User: The target is thymidylate kinase: MTGTSPDLPRGHLIVFEGLDRSGKSTQCARLAHYLQSLGLKVHAHRFPDRSTAIGQMINSYLSGSSSQEDHAIHLLFSANRWEAADCIRELINSGTTVLIDRYYYSGCVYSAAKQNPTMDLAWCRHMEVGLPRPDLCLFLDVSAEDAAKRGGFGTERYEKQEMQDRVRELFAEMQTHQDEKEDIVRIDAGGPMEEVEQMIKETVQEKLRTKSQLGPLRSIRPW

The starting nanobody is: DVQLVESGGGLVQPGGSLRLSCAASGFTDNILEMGWFRQAPGKEREFIGAIIWYEGIRFYAVSVKGRFTISRDNSKNTLYLQMNSLRPEDTAVYYCAAEAESVYSNSPIDIYWGQGTLVTVSS

Here is the predicted structure of the unmutated complex.
């Protein structure tokens, strides 16, 4: 039984990804407001979702209150996405556009960045197969140079810079795969926030306006 | 309305321990990173450690690694610094700092600082 009637097009699944200092969360909120001002139904969501039992276990790990083996914590993050999957599909099928702040791309990249040799991107992505596939992933790209110019806690934190470089490389590696290359649109987030906002609006407007015989919301496929 | 308030400083003997707290208020779910810095009189401010808020990744200065531990309580927006095996050279004013997203500036990042809490390590 489908949740989409022939007379009501489904909503879109749009994801925001990017490193810190990209303005990702702010831009996600601005897009949600903009789409609502056009009369669209919009639901915003962020991963990890700390409001669930699994999310509370993730929060204890992130807070330093507990420790978890690398594979175990990755599986909890993946389970946290899976427990939202039916709700996401139902919203989309009912005509609601869903905006997600961090999704399986972040989940895979940050786990692989731990440099555990048994946890490459392919392993990390395997349990994500079958989740709702985004219609569009907006990757807010800010160079290491532009990120450094935005200030913060100084550049002498060499270990943080090494981690961020690994994360950038892993996002780039994901984009070499056909489905991610198709789904991800890079947004130059190095400029003023209003200019970045405008680029995002234009990109989304183009996707919303394409003549669409897209069919049901797709699922993430194996590599 | 944004405020960072440190507490827990004081006088302690070498080898002792203290736990510092930093209560964050006025943030609207926009914290990206929080950290601790210290400054002894006449010296440059020194990075101690930080936590990337939502990912939970922690970084520490070499001078304190193994002795100091950062943790947080997301429900209270509170950052902690557990200081063990304290030495006289740890004497300083300890500052809490936060990076947060801002919608009102050309930069998406604002940096906030607390007023500091004094830690004195002496016999």
């Amino acid at each position: 039984m489908t949740g989409t009637s022939p007379d009501l097009p489904r909503g879109h699944l749009i994801v925001f990804e990017g490193l810190d200092r990209s303005g990702k969360s702010t831009q996600c909120a601005r897009l949600a407001h903009y789409l609502q001002s056009l009369g669209l139904k919009v639901h915003a969501h962020r991963f990890p979702d700390r409001s669930t039992a699994i999310g509370q276990m993730i929060n204890s790990y992130l807070s330093g209150s507990s420790s978890q083996e690398d594979h175990a914590i990755h599986l909890l993050f993946s389970a946290n996405r899976w427990e939202a999957a039916d709700c996401i599909r139902e919203l989309i099928n009912s005509g609601t556009t869903v905006l997600i702040d961090r999704y399986y791309y972040s989940g895979c990249v940050y786990s692989a960045a731990k440099q555990n040799p048994t946890m490459d991107l392919a392993w990390c992505r395997h349990m994500e197969v079958g989740l709702p596939r985004p219609d569009l992933c907006l990757f807010l790209d800010v160079s290491a140079e532009d990120a450094a110019k935005r200030g913060g806690f100084g550049t002498e934190r060499y270990e943080k810079q090494e981690m961020q470089d690994r994360v950038r490389e892993l996002f780039a590696e994901m984009q070499t795969h056909q489905d991610e290359k198709e789904d991800i649109v890079r947004i130059d987030a190095g400029g003023p926030m209003e200019e970045v906002e405008q680029m995002i609006k234009e990109t989304v407007q183009e996707k919303l306006r394409t003549k669409s015989q897209l069919g049901p919301l797709r699922s993430i496929r194996p590599w | 309305d944004v405020q960072l308030v440190e507490s827990g400083g004081g006088l302690v003997q070498p080898g002792g321990s203290l736990r510092l707290s930093c209560a964050a208020s006025g943030f609207t779910d926009n914290i990206l990173e929080m950290g601790w810095f210290r400054q002894a009189p006449g010296k440059e401010r020194e990075f101690i450690g930080a936590i990337i808020w939502y990912e939970g990744i922690r970084f520490y200065a070499v001078s304190v690694k193994g002795r100091f531990t950062i943790s947080r309580d997301n429900s209270k927006n509170t950052l902690y610094l557990q200081m063990n095996s304290l030495r006289p050279e740890d004497t300083a004013v300890y500052y809490c700092a936060a990076e947060a997203e801002s919608v009102y500036s050309n930069s998406p990042i604002d940096i906030y600082w607390g007023q500091g809490t004094l830690v004195t390590v002496s016999s």

Model: Every structure and effect on binding discussed here is computed, not measured.

User: What does R58D in the binder's CDR2 do?

Model: Predicted affinity is much lower. R58 hydrogen-bonds to the backbone of target L62 and S63, which a short, acidic aspartate probably cannot do. This design has no reliable pose to confirm that, and the starting sequence remains the template.

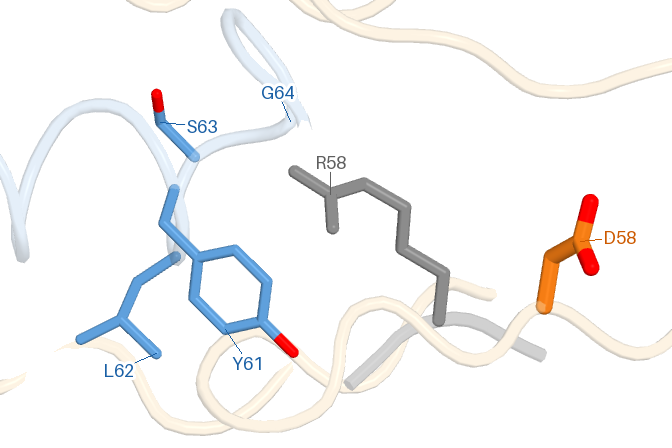
R58D near target Y61, L62, S63 and G64, with the old side chain gray, the new one orange and target residues blue. Here and below, any dashes link polar atoms that lie close in one sampled model; the text counts only contacts that most of the models share.

User: And D29F in CDR1?

Model: It is expected to reduce affinity. D29 forms a salt bridge with target R46, whereas F29 makes only a backbone hydrogen bond to it. Losing the charge pairing is the likely cost, and the template keeps D29.

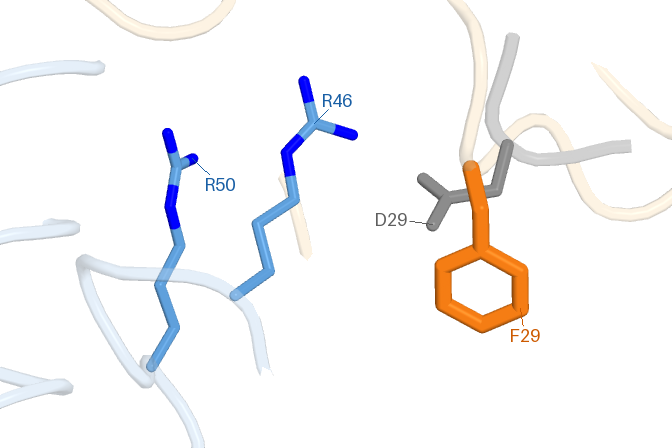
D29F beside target R46 and R50.

User: What about E33A, also in CDR1?

Model: Predicted affinity is lower, so E33 stays. The glutamate rests against target F153 and forms salt bridges with target R157 and K160. The alanine design cannot be placed with confidence, but a methyl group presumably lacks both the reach and the charge needed here.

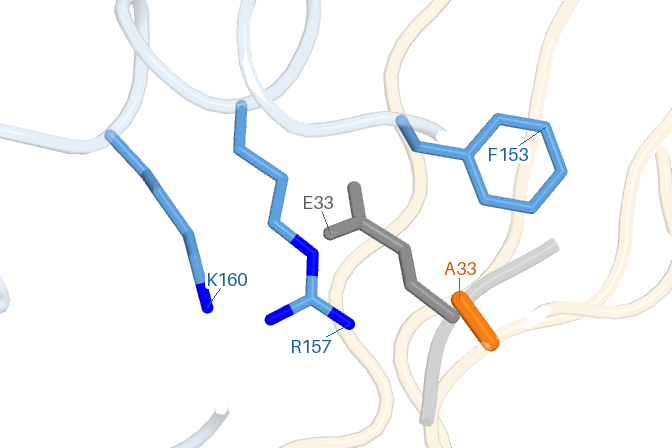
E33A with target F153, R157 and K160.

User: How does E55P in CDR2 fare?

Model: This substitution is expected to enhance affinity, and the design becomes the template. E55 pairs with target R102 and touches Y110, but also sits near the target's acidic D20. Proline keeps the Y110 contact, and neighboring binder Y54 gains packing against target F77. Relief of charge repulsion, together with that packing, may outweigh the lost salt bridge.

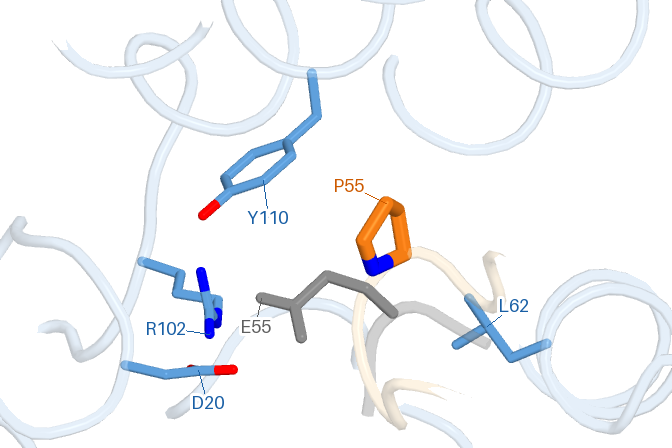
E55P among target D20, L62, R102 and Y110.

User: What happens with P108V in CDR3?

Model: Predicted affinity is higher, and V108 joins P55 in the template. Proline and valine both lie against target R150 and M193, so the contacts alone do not explain the gain. Valine may fit that surface better or let the loop settle differently.

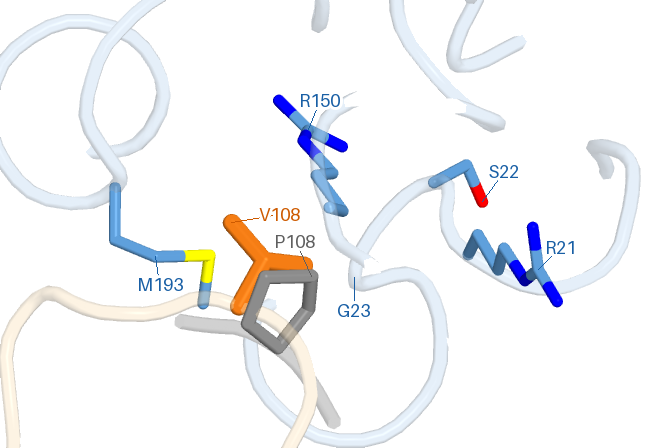
P108V near target R21, R150 and M193.

User: And I52L in CDR2?

Model: Expected affinity is about the same, so the template keeps I52. Isoleucine packs against target K160, while leucine only grazes target D20, K160 and M163. Gains elsewhere, including a backbone hydrogen bond between binder W53 and target R50, may offset the looser fit.

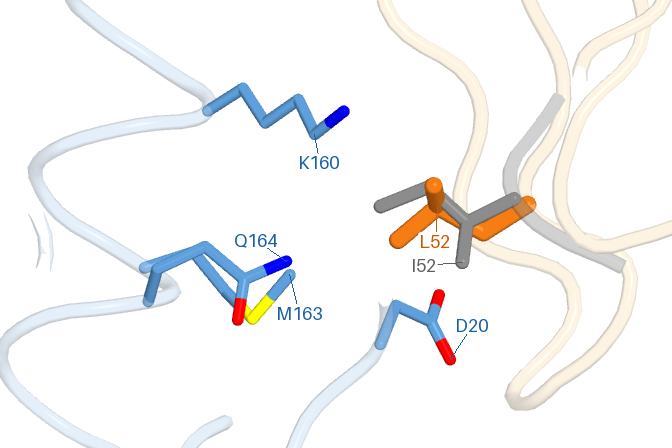
I52L with target D20, K160, M163 and Q164.

User: What does L32N in CDR1 do?

Model: It leaves predicted affinity essentially unchanged and is not carried forward. L32 only brushes target D20 and R21, and asparagine makes no lasting contact, so there seems to be little to lose. Binder E99 also comes near the like-charged target D20, with no evident net cost.

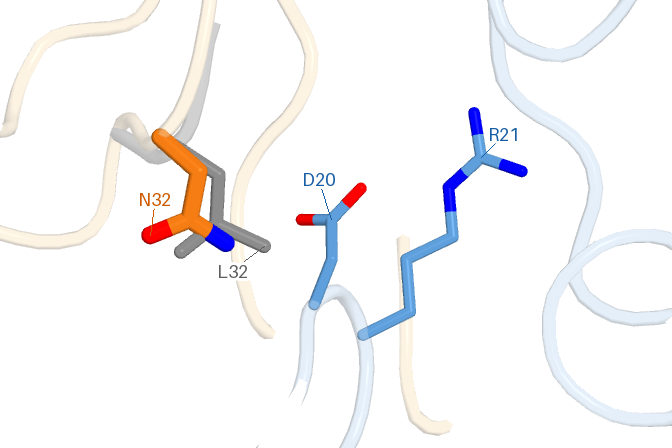
L32N beside target D20 and R21.

User: How about I52Y?

Model: It is expected to reduce affinity sharply, and I52 stays. Tyrosine preserves the packing against target K160 and adds a hydrogen bond to target Q164, while binder A50 gains contact with target F153. These contacts do not account for the loss. Since leucine is tolerated, the larger ring may be hard to accommodate.

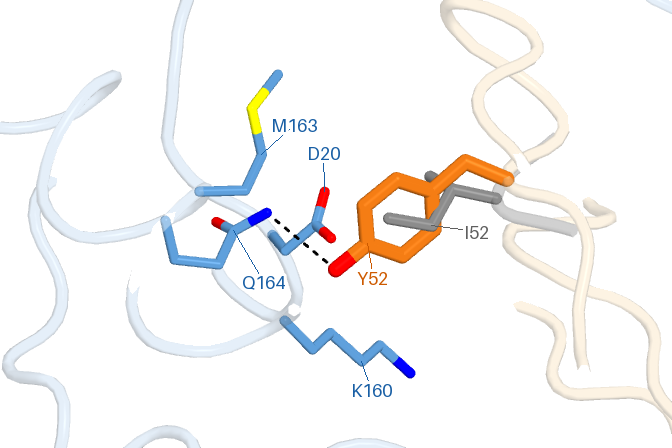
I52Y among target D20, K160, M163 and Q164.

User: What comes of A97R in CDR3?

Model: Predicted affinity hardly moves, and the template retains A97. Alanine sits against target F153. Arginine instead hydrogen-bonds to the backbone of target G151, but brings its positive charge near target R157. Binder S105 gains a backbone hydrogen bond to target R30, while binder E33 and I111 lose their packing against target F153 and G152, respectively. The gains and losses plausibly cancel.

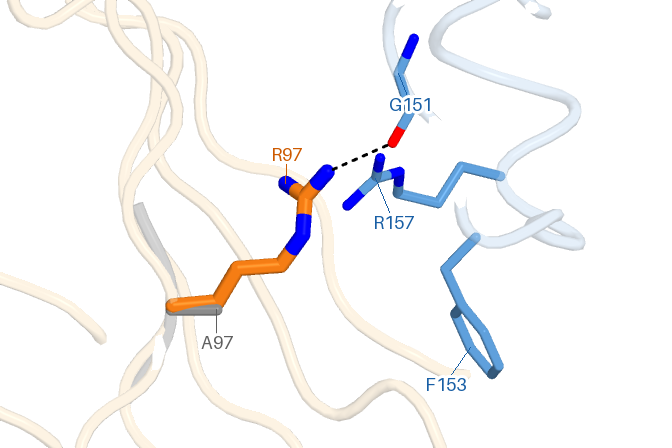
A97R with target G151, F153 and R157.

User: And W53M in CDR2?

Model: This design has higher predicted affinity and becomes the template. Tryptophan only skims target R50, and methionine makes similarly light contact with target R50 and L62. In the binder's framework, however, R72 gains a backbone hydrogen bond to target S65, and N74 packs against target S60. The benefit may be indirect, with a slimmer, flexible side chain letting the framework sit closer.

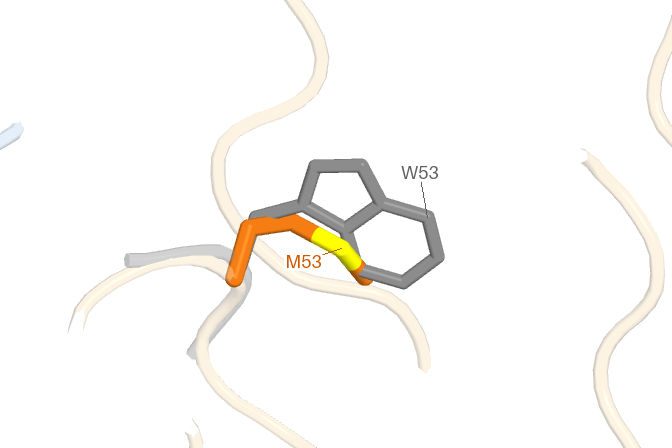
W53M, with no target residue near enough to be drawn.

User: What about its neighbor, with Y54R?

Model: Predicted affinity is far lower, so Y54 stays. The tyrosine nestles among target P48, F77, R102, S106 and Y110. No dependable pose emerges for the arginine design, but it probably sacrifices aromatic packing and puts a positive charge near target R102.

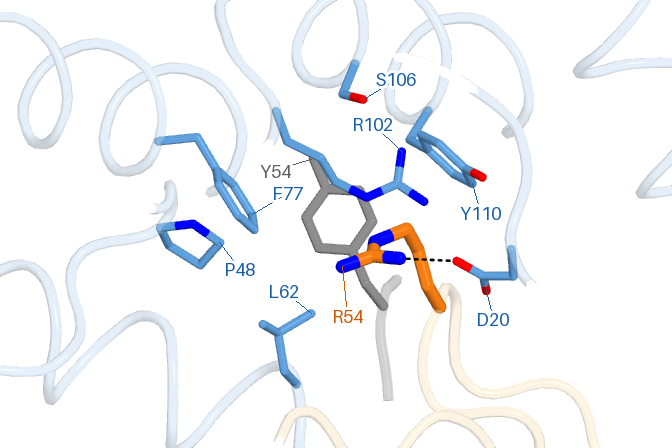
Y54R amid target P48, F77, R102, S106 and Y110.

User: How does F59I in CDR2 compare?

Model: No appreciable change in affinity is expected, and the template keeps F59. Both side chains lie against target E159 and K160, suggesting that a branched hydrophobic group can stand in for the ring. Binder N74 loses its contacts with target N59 and S60 without an apparent penalty.

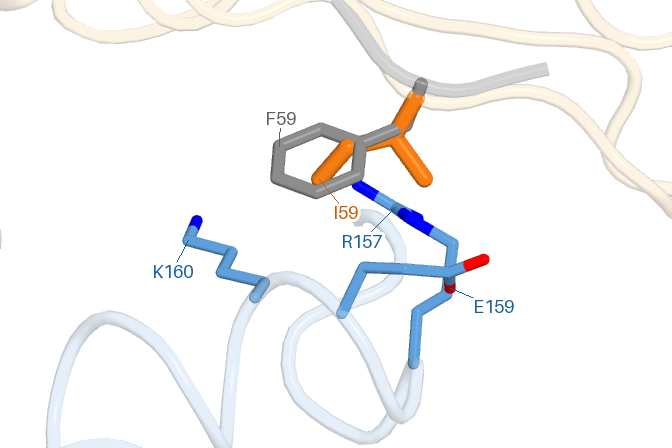
F59I beside target R157, E159 and K160.

User: What does E99D in CDR3 do?

Model: It is expected to reduce affinity greatly, so E99 is retained. Both acids form a salt bridge with target R21, but only glutamate also packs against target G152 and F153. Binder L32, E33 and E101 gain contacts, while N74 loses some. Glutamate's extra methylene seems to matter, letting one side chain supply both charge pairing and packing.

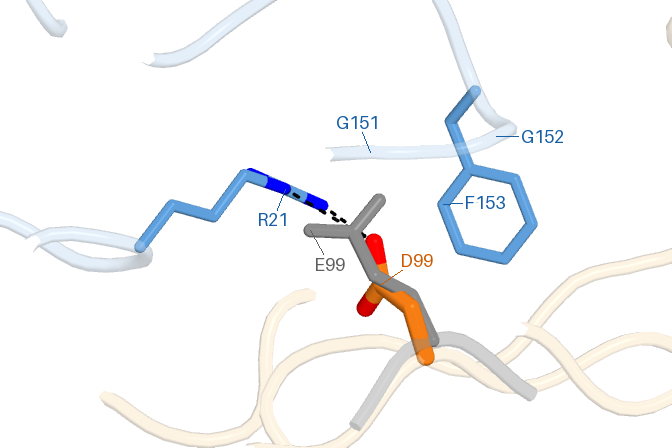
E99D with target R21, G151, G152 and F153.

User: And Y54K in CDR2?

Model: Predicted affinity is much lower, and the template is unchanged. The lysine design has no trustworthy pose, so its contacts are unknown. As with arginine, a flexible, positive chain is probably a poor replacement for a ring seated against target P48, F77 and Y110, close to R102.

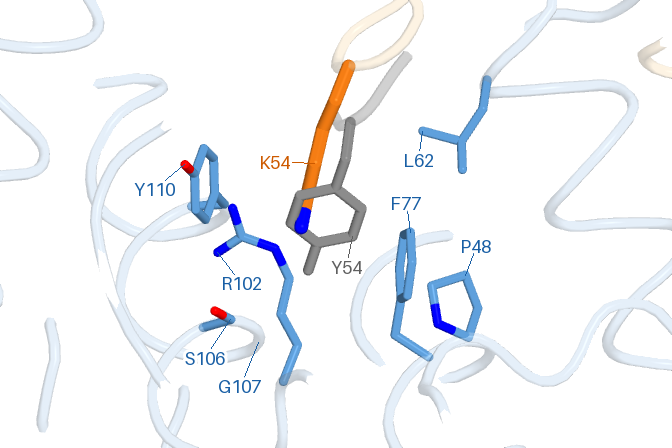
Y54K amid target P48, F77, R102, S106 and Y110.

User: What happens with S107L in CDR3?

Model: A large reduction in affinity is predicted, so S107 stays. Serine has no persistent target contact, whereas leucine reaches target G191 and P192, and binder E101, N106 and I109 gain contacts too. However, binder E33 loses its salt bridge with target R157, and binder N74 loses contacts with target N59 and S60. The added bulk may shift the binder at the expense of more valuable interactions.

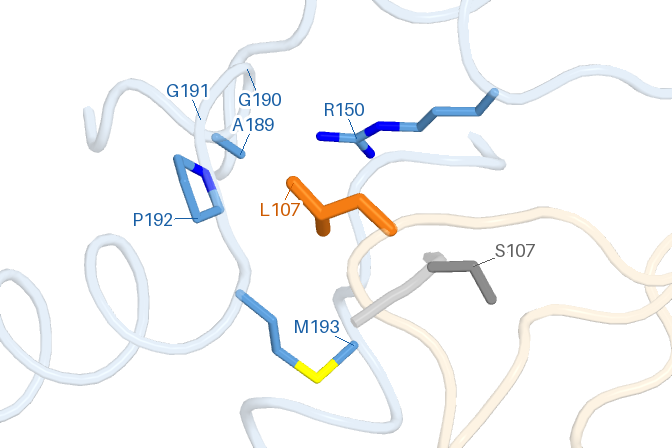
S107L near target R150, G191, P192 and M193.

User: Which design ranks highest overall?

Model: The one combining E55P, P108V and W53M. Its predicted affinity is far higher than the starting nanobody's, and its interface is modelled with confidence.

Its sequence is: DVQLVESGGGLVQPGGSLRLSCAASGFTDNILEMGWFRQAPGKEREFIGAIIMYPGIRFYAVSVKGRFTISRDNSKNTLYLQMNSLRPEDTAVYYCAAEAESVYSNSVIDIYWGQGTLVTVSS

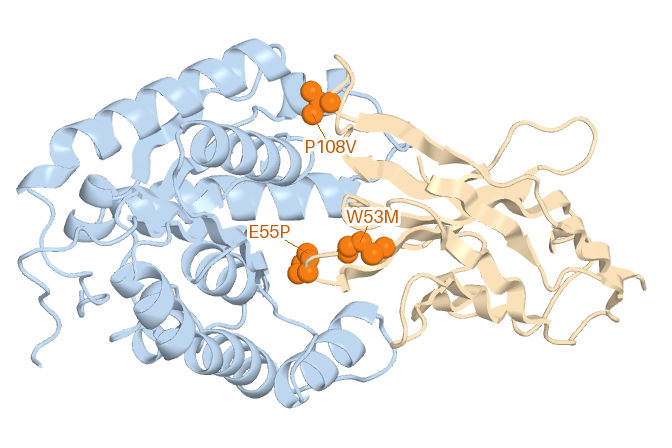
The final complex, with the target pale blue, the binder pale orange and the side chains from W53M, E55P and P108V as orange spheres.

User: What does this target want from a binder?

Model: The predictions favor tyrosine at binder position 54, against target P48, F77 and Y110, and acidic side chains facing the target's basic ones. Binder E33 pairs with target R157 and K160, and binder E99 with target R21, and both glutamates also pack against target F153. Aspartate is preferred to phenylalanine at binder position 29, near target R46, and arginine to aspartate at 58.

Elsewhere on the binder, they favor moderately sized nonpolar residues: methionine at 53, proline at 55, valine at 108, and isoleucine or leucine at 52. Positions 32, 59 and 97 tolerate the one substitution tried at each.

They argue against a positive charge at 54, glutamate at 55 beside target D20, shorter side chains at 33 or 99, and added bulk at 52 or 107, where new contacts come with much lower predicted affinity.